The starting design is an antibody Fv, a pair of heavy and light variable domains, modelled against a bacterial cyclophilin-like domain-containing protein.

Target sequence: MHSITLLLGGKTLVASLEDNSASRDFLALLPLELELSDYGASEKIADLPKKLSTLDVPSGHSAKVGDLTYYAPWGNLAIFYRDHGYAQGLIPLGRIDTGKELMKFSGKQEIRIEKSGLIESKQLKSHFNKE

Starting design: VH: QVQLVQSGAEVKKPGASVKVSCKASGYTFTNYLINWMRQAPGQGLEWMGWIAPDRGGTKYADKFQGRVTFTLDTSISTAYMELSRLRSDDTAVYYCARPWGRDGSLAYWGQGTLVTVSS VL: DVVMTQSPLSLPVTLGQPASISCRSSQSLLDNRGKIILHWYLQKPGQSPQLLIYKGSNRFSGVPDRFSGSGSGTDFTLKISRVEAEDVGVYYCMQTLRSPNTFGQGTKLEIK

Structure prediction before any mutation:
């Protein structure tokens, strides 16, 4: 399991990555600075600089609040702040452990995503601001 | 209204290739996948794969891998399916279809294109 | 590949009577949240398929309420409460949970 940190407007969210080919490729891209925007009413999205491997991943996924996912057809990160029904090509990468409520913001927002490393994961403390 | 209009019927010899077009209208072409299916005479439907018009990502059913190619011309909202090294058992009506959401259900279908492969 | 098996393959029905079409999958069609990822289509004579039911039980826009879908795991049913002449054609189930997407072999509904 790999812990990652999302920095959103001075607030910190902590997420855990699953162990699959897509999540390993995602981890290797970090750190990333992305601009999140809404797609529909359930997810924040941003394009990734490279496509992730789908060799050993499920064909699709039904997202829950806090899911960190990759939408393979368009090559984007998708972070869910509401549940979403089954989508073909939606690949689970992980989920937000603390601070997922902070993803319900309006408009576009810059985010920085960093790996925490296995050695450092015990030292990272998540904090969040419920606004 | 969402419409998918396909190219006309074709007759081919074994070993040739065929390219079927699917022109989309009534929606933003880059927002939805295009799926391809075929139906041999008197038989059921068979899924061939899909193409993502935004970035050209593709998925091919393993059975067609290496013989089928999906392409796009986004400037005219058109998808193409090319099947190579045709055999007589490739004789079928070929359909393009667009989902209405992301669950893979296919709400909008082209009229079909008959491809006949005969010697 | 997920094999989809429909029964019956031929279904003669008297107008106004109910009809029931079965679809069985070789693997579970429940997603990670327990939702059915199976769809039903009608192909009327000489036409392209049209979507009737998506995700097990949801009627697509414009589909009459005499059509209903149900099922669990690997066993699925499409019901027509009262068959009308316009219901003639071939019915297909389709799964989209596993690649490749696969269809049943079809059930031909005819008025007798």
């Amino acid at each position: 399991m790999h812990s990652i940190t999302l920095l959103l407007g001075g607030k910190t969210l902590v997420a855990s990555l699953e162990d699959n080919s897509a999540s390993r490729d995602f981890l290797a891209l970090l750190p990333l600075e992305l601009e999140l925007s809404d797609y529909g009413a359930s997810e924040k999205i941003a394009d990734l600089p490279k496509k992730l491997s789908t060799l050993d991943v499920p064909s699709g996924h039904s997202a829950k609040v806090g899911d960190l996912t990759y939408y393979a057809p368009w090559g984007n990160l998708a972070i869910f702040y509401r549940d979403h029904g089954y989508a073909q090509g939606l690949i689970p990468l992980g989920r937000i452990d603390t601070g997922k409520e902070l993803m319900k913001f309006s408009g576009k927002q810059e985010i920085r995503i960093e790996k925490s490393g296995l050695i450092e994961s015990k030292q990272l403390k998540s904090h969040f601001n419920k606004e | 209204q969402v419409q998918l209009v396909q190219s006309g019927a074709e007759v081919k010899k074994p070993g040739a290739s065929v390219k079927v077009s699917c022109k989309a209208s009534g929606y933003t072409f880059t927002n939805y996948l295009i799926n391809w299916m075929r139906q041999a005479p008197g038989q059921g439907l068979e899924w061939m794969g899909w193409i993502a018009p935004d970035r050209g990502g593709t998925k091919y059913a393993d059975k067609f891998q290496g013989r089928v190619t999906f392409t796009l011309d986004t400037s005219i909202s058109t998808a193409y399916m090319e099947l190579s090294r045709l055999r007589s058992d490739d004789t079928a009506v070929y359909y393009c279809a667009r989902p209405w959401g992301r669950d893979g259900s296919l709400a909008y279908w082209g009229q079909g294109t008959l491809v006949t492969v005969s010697s | 590949d997920v094999v989809m098996t429909q029964s019956p393959l031929s279904l003669p029905v008297t107008l106004g009577q109910p009809a029931s079409i079965s679809c069985r999958s070789s693997q579970s069609l429940l997603d990670n949240r327990g939702k059915i990822i199976l769809h039903w289509y009608l192909q009327k004579p000489g036409q392209s398929p049209q979507l009737l039911i998506y995700k097990g039980s949801n009627r697509f826009s414009g589909v009459p309420d005499r059509f209903s879908g149900s099922g669990s795991g690997t066993d699925f049913t499409l019901k027509i409460s009262r068959v009308e002449a316009e219901d003639v054609g071939v019915y297909y189930c389709m799964q989209t949970l596993r690649s490749p997407n696969t269809f049943g072999q079809g059930t031909k509904l005819e008025i007798k």

Residues are numbered sequentially along each chain, not by an antibody scheme. All structures and binding outcomes here are computed rather than measured.

Heavy L33, W50 and A52 gather around target P73, while heavy D54 and R55 lie against target W74, with R55 also forming a salt bridge to target D47. From CDR-H3, heavy R102 reaches target E43. The light chain covers the target loops that carry S59 to K64 and D83 to Q88. Each trial alters the best design so far, called the template.

The first trial substitutes G to T at heavy position 104, in CDR-H3, where the glycine only grazes target Q88. With threonine in place, predicted binding rises, and the variant becomes the template. The threonine hardly touches Q88 either, but contacts shift elsewhere. The backbones of heavy N31 and P53 gain hydrogen bonds to target Y39 and W74, respectively, while heavy R55 and R102 lose theirs to target W74 and H84. These exchanges do not clearly explain the gain.

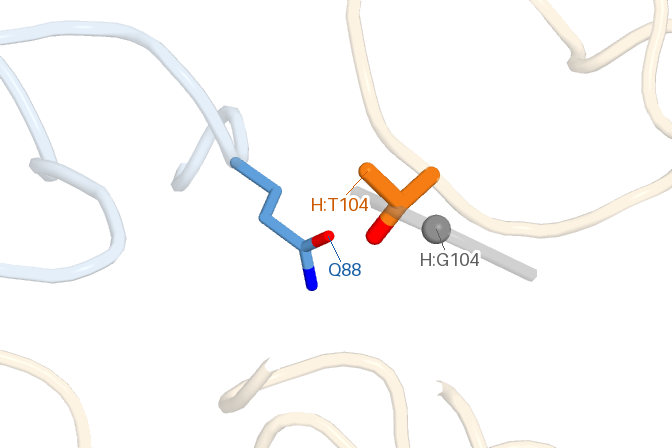
G to T at heavy position 104 is shown beside target Q88, with the old residue gray, the new one orange and the target blue. These views use one predicted model apiece and draw its polar contacts as dashes; the text goes by what most predictions agree on, which may be fewer bonds.

The second trial pairs R to Y at light position 33 with T to I at light position 96. The arginine, in CDR-L1, rests against target S62 and K64 and forms a salt bridge with target D83. The threonine, in CDR-L3, hydrogen-bonds through its backbone to target Q88. Edited this way, the binder is expected to bind far less strongly, so the template stays. The variant cannot be placed reliably on the target. Losing the salt bridge is a plausible cause, but either substitution could be responsible.

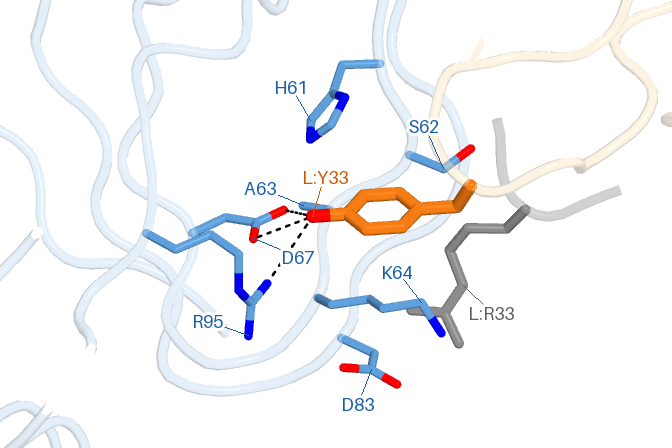
R to Y at light position 33 is shown among target residues including S62, K64 and D83.

The third trial makes a lone substitution, R to W at light position 33, again replacing the partner of target D83. The variant's predicted affinity drops sharply, and it is set aside. No dependable pose emerges. Since both variants with an aromatic ring here fare badly, the site probably prefers a flexible, positive side chain that can reach the aspartate.

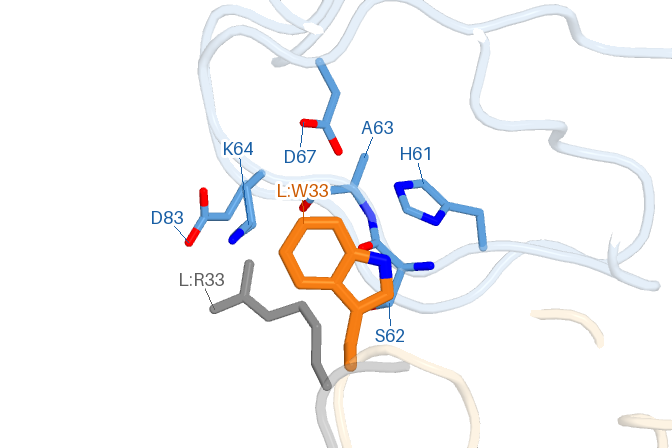
R to W at light position 33 is overlaid on the template's pose near target S62, K64 and D83.

The fourth trial substitutes I to M at light position 37, a CDR-L1 residue that leans on target Y86. With methionine in place, modelled binding falls steeply, and the isoleucine stays. The new contacts are too uncertain to describe. Methionine is also hydrophobic, but it is longer and more mobile, so it may support the tyrosine ring less well than a branched side chain.

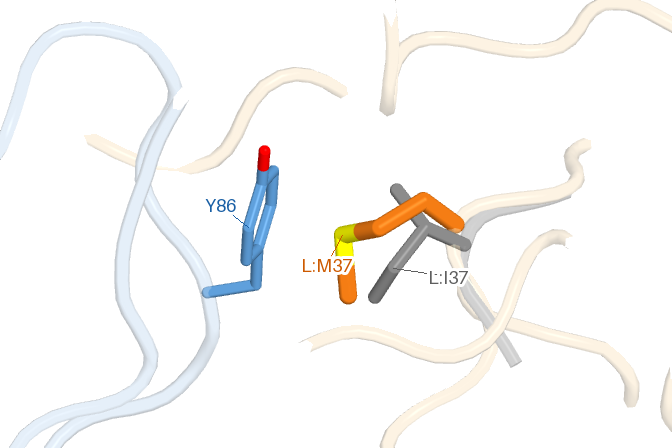
I to M at light position 37 is overlaid on the template's pose beside target Y86.

The fifth trial substitutes K to S at light position 55, in CDR-L2, where the lysine just brushes target G85 and Y86. The edited binder is predicted to bind much more weakly and is dropped. It has no trustworthy pose, and the lysine's faint contacts do not explain so large an effect.

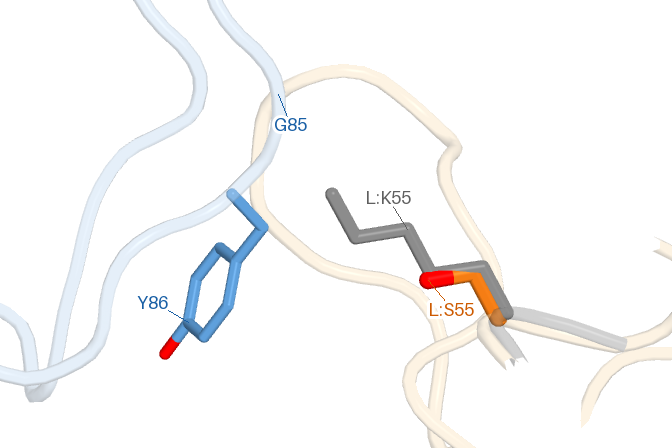
K to S at light position 55 is overlaid on the template's pose near target G85 and Y86.

The sixth trial substitutes S to F at light position 99, in CDR-L3, where the template's serine makes only glancing contact with target S59 and Q88. The variant's computed affinity decreases, leaving the template unchanged. The phenylalanine lies against both residues and hydrogen-bonds to S59 through its backbone, while heavy-chain contacts around target W74 rearrange. Nothing here clearly accounts for the decline, a reminder that added contact need not improve a design.

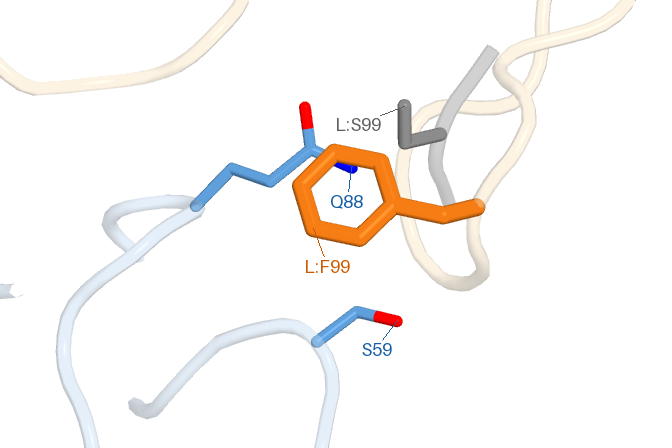
S to F at light position 99 is shown with target S59 and Q88.

The seventh trial substitutes T to F at light position 96, whose backbone hydrogen-bonds to target Q88. With phenylalanine in place, predicted binding falls a long way, and the threonine is kept. The complex cannot be modelled with confidence. A backbone bond can still depend on its side chain, and a larger, nonpolar residue may disturb the loop that presents it. That would also fit the isoleucine in the second trial.

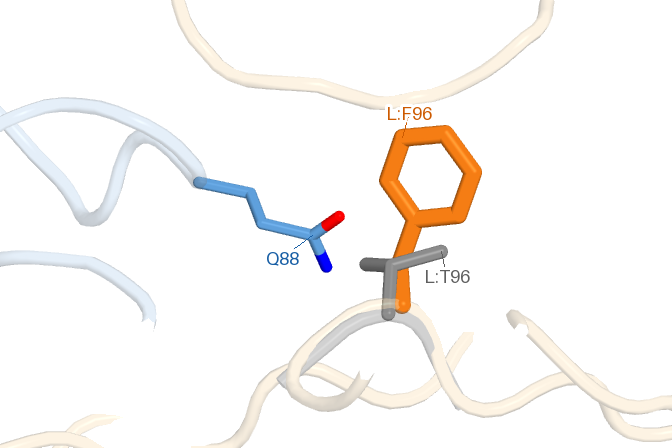
T to F at light position 96 is overlaid on the template's pose beside target Q88.

The eighth trial substitutes D to R at heavy position 54, in CDR-H2, where the aspartate now only skims target W74. With this substitution, the binder is expected to bind more strongly, and it becomes the template. The arginine forms a salt bridge with target D47 and lies against W74. Its neighbour, heavy R55, gains hydrogen bonds to the backbone of target L48, W74 and G75, although heavy L33, A52 and P53 lose contacts with W74. The likely benefit is electrostatic, since a positive charge replaces a negative one near an acidic target residue.

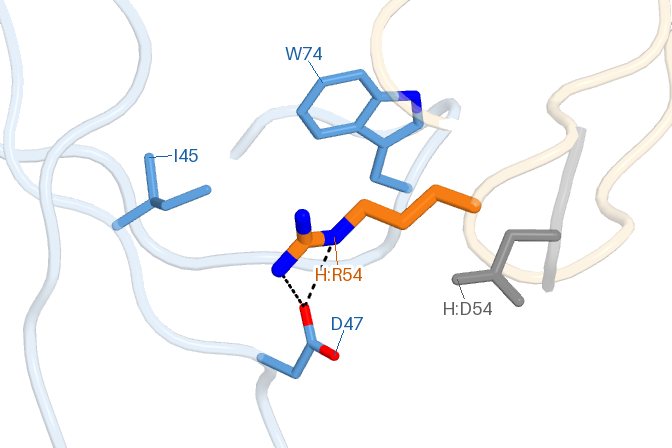
D to R at heavy position 54 is shown with target I45, D47 and W74.

The ninth trial substitutes I to A at light position 37, where the isoleucine sits against target Y86. The variant's predicted affinity decreases, and it is not carried forward. Alanine makes no consistent contact with the target, and heavy R102 loses its packing against target A87. Taken with the methionine result, this suggests that the position needs both reach and a particular shape.

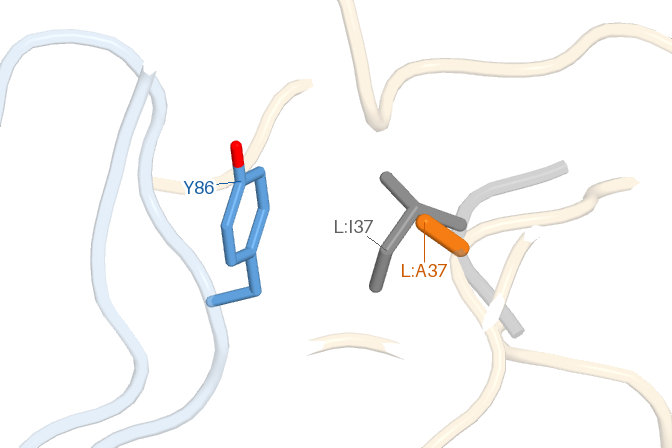
I to A at light position 37 is shown beside target Y86.

The tenth trial combines W to Y at heavy position 50 with R to D at heavy position 54. The tryptophan, also in CDR-H2, rests on target P73, and the arginine engages target D47 and W74. With both substitutions in place, modelled binding falls sharply, so the template stands. No reliable pose is found. Restoring the aspartate presumably undoes the favorable charge pairing, and tyrosine's smaller ring may cover the proline less well, but their shares of the loss cannot be separated.

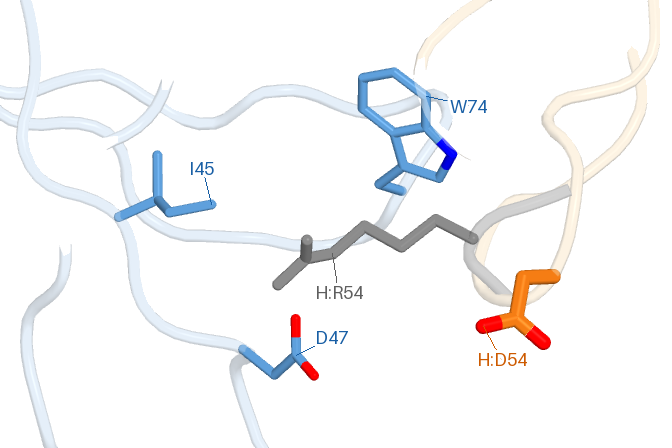
R to D at heavy position 54 is shown with target I45, D47 and W74.

The eleventh trial combines R to S at light position 98 with S to F at light position 99. In the template, both CDR-L3 residues lightly touch target Q88, and the arginine also grazes target S59. So edited, the binder is predicted to bind more strongly, and both substitutions enter the template. Light S98 remains marginal, while light F99 makes the same contacts as in the sixth trial. Elsewhere, heavy T104 gains a hydrogen bond to target Q88 and light R33 settles against target D83, though heavy N31 lets go of target Y39. A smaller neighbour may help the loop accommodate the ring. However, the serine is never tested alone, and the template has also gained heavy R54 since the sixth trial.

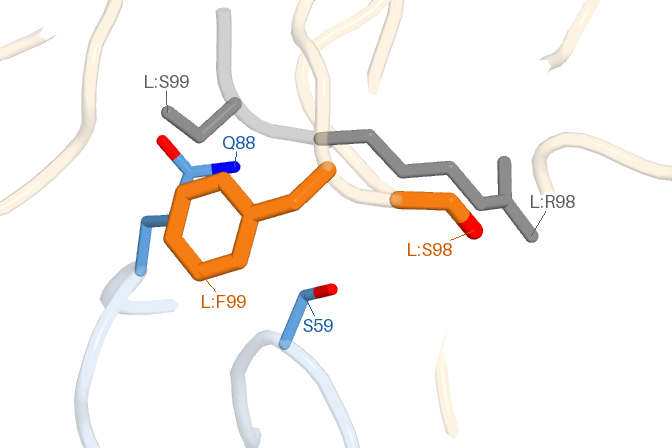
R to S at light position 98 and S to F at light position 99 are shown with target S59 and Q88.

The twelfth trial substitutes A to L at heavy position 52, a CDR-H2 residue nestled against target P73. The variant's computed affinity decreases greatly, and the alanine stays. Leucine touches both target P73 and W74, so lost contact is not the explanation. Its bulk may strain a snug part of the interface.

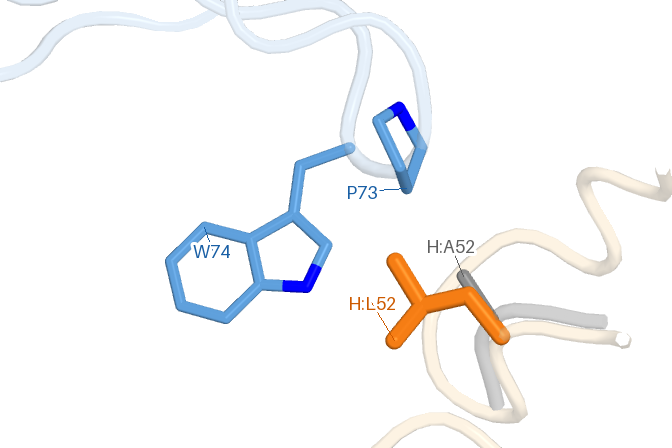
A to L at heavy position 52 is shown with target P73 and W74.

The thirteenth trial substitutes R to E at heavy position 55, in CDR-H2. The arginine pairs with target D47 and hydrogen-bonds to the backbone of target L48 and W74. With glutamate in place, predicted binding falls, and the template is unchanged. The glutamate lies against W74 but loses those bonds and brings a negative charge close to D47. Repulsion probably contributes, echoing the preference at heavy position 54.

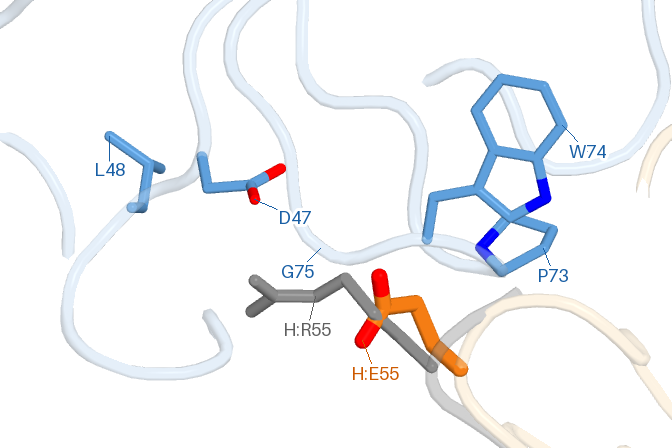
R to E at heavy position 55 is shown with target D47, L48, P73, W74 and G75.

The fourteenth trial substitutes T to G at heavy position 104, where the threonine now hydrogen-bonds to target Q88. After this reversal, the binder is expected to bind more strongly, and it becomes the template. Glycine scarcely reaches Q88, but the backbone of light T96 gains a hydrogen bond to target Y86. Because the opposite substitution helps in the first trial, the preference here seems to depend on the surrounding sequence.

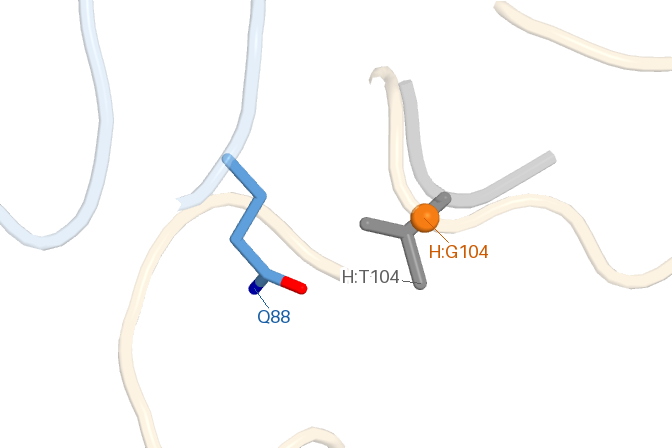
T to G at heavy position 104 is shown beside target Q88.

The fifteenth trial substitutes R to S at heavy position 102. This CDR-H3 arginine lies against target Y39, Y71 and A87, forms a salt bridge with target E43, and hydrogen-bonds to target H84 and, backbone to backbone, target Q88. The variant's predicted affinity decreases, so the arginine is retained. Serine keeps the A87 and Q88 contacts and adds a hydrogen bond to the backbone of target Y86. It appears too short to reach the glutamate and the aromatic rings that arginine engages.

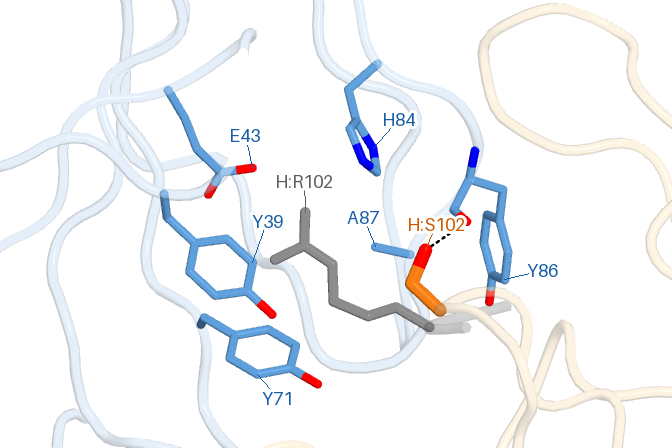
R to S at heavy position 102 is shown with target Y39, E43, Y71, H84, Y86 and A87.

The best design of the series is the template from the fourteenth trial. It differs from the start by D to R at heavy position 54, R to S at light position 98 and S to F at light position 99. Its interface is modelled with confidence, and its predicted binding is far better than the starting design's.

Final design: VH: QVQLVQSGAEVKKPGASVKVSCKASGYTFTNYLINWMRQAPGQGLEWMGWIAPRRGGTKYADKFQGRVTFTLDTSISTAYMELSRLRSDDTAVYYCARPWGRDGSLAYWGQGTLVTVSS VL: DVVMTQSPLSLPVTLGQPASISCRSSQSLLDNRGKIILHWYLQKPGQSPQLLIYKGSNRFSGVPDRFSGSGSGTDFTLKISRVEAEDVGVYYCMQTLSFPNTFGQGTKLEIK

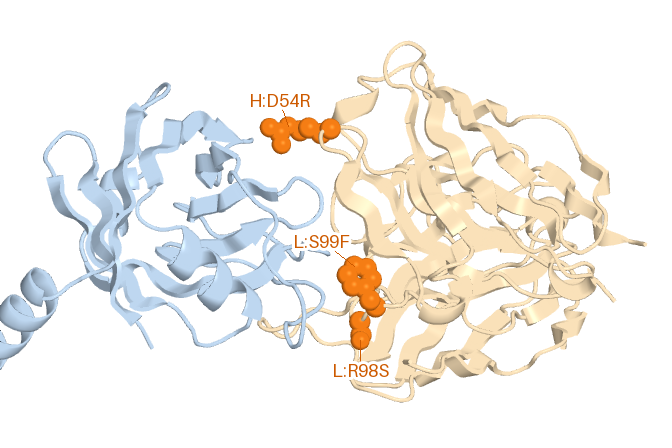
The whole final complex is shown with the target pale blue, the binder pale orange and the side chains that differ from the start as orange spheres.

Against this target, the predictions favor arginines facing the acidic residues: heavy 54 and 55 at target D47, heavy 102 at target E43, and light 33 at target D83. They also favor closely fitted packing, with heavy W50 and a small heavy A52 against target P73, and a branched light I37 against target Y86. Light T96 and K55 are best kept. Phenylalanine at light 99 is favored in the company of light S98 and heavy R54, while the choice of glycine or threonine at heavy 104 depends on context. The changes to avoid are negative charge near target D47, an aromatic ring at light 33, extra bulk at heavy 52 or light 96, a smaller or more flexible residue at light 37, and shortening heavy 102 or light 55 to serine.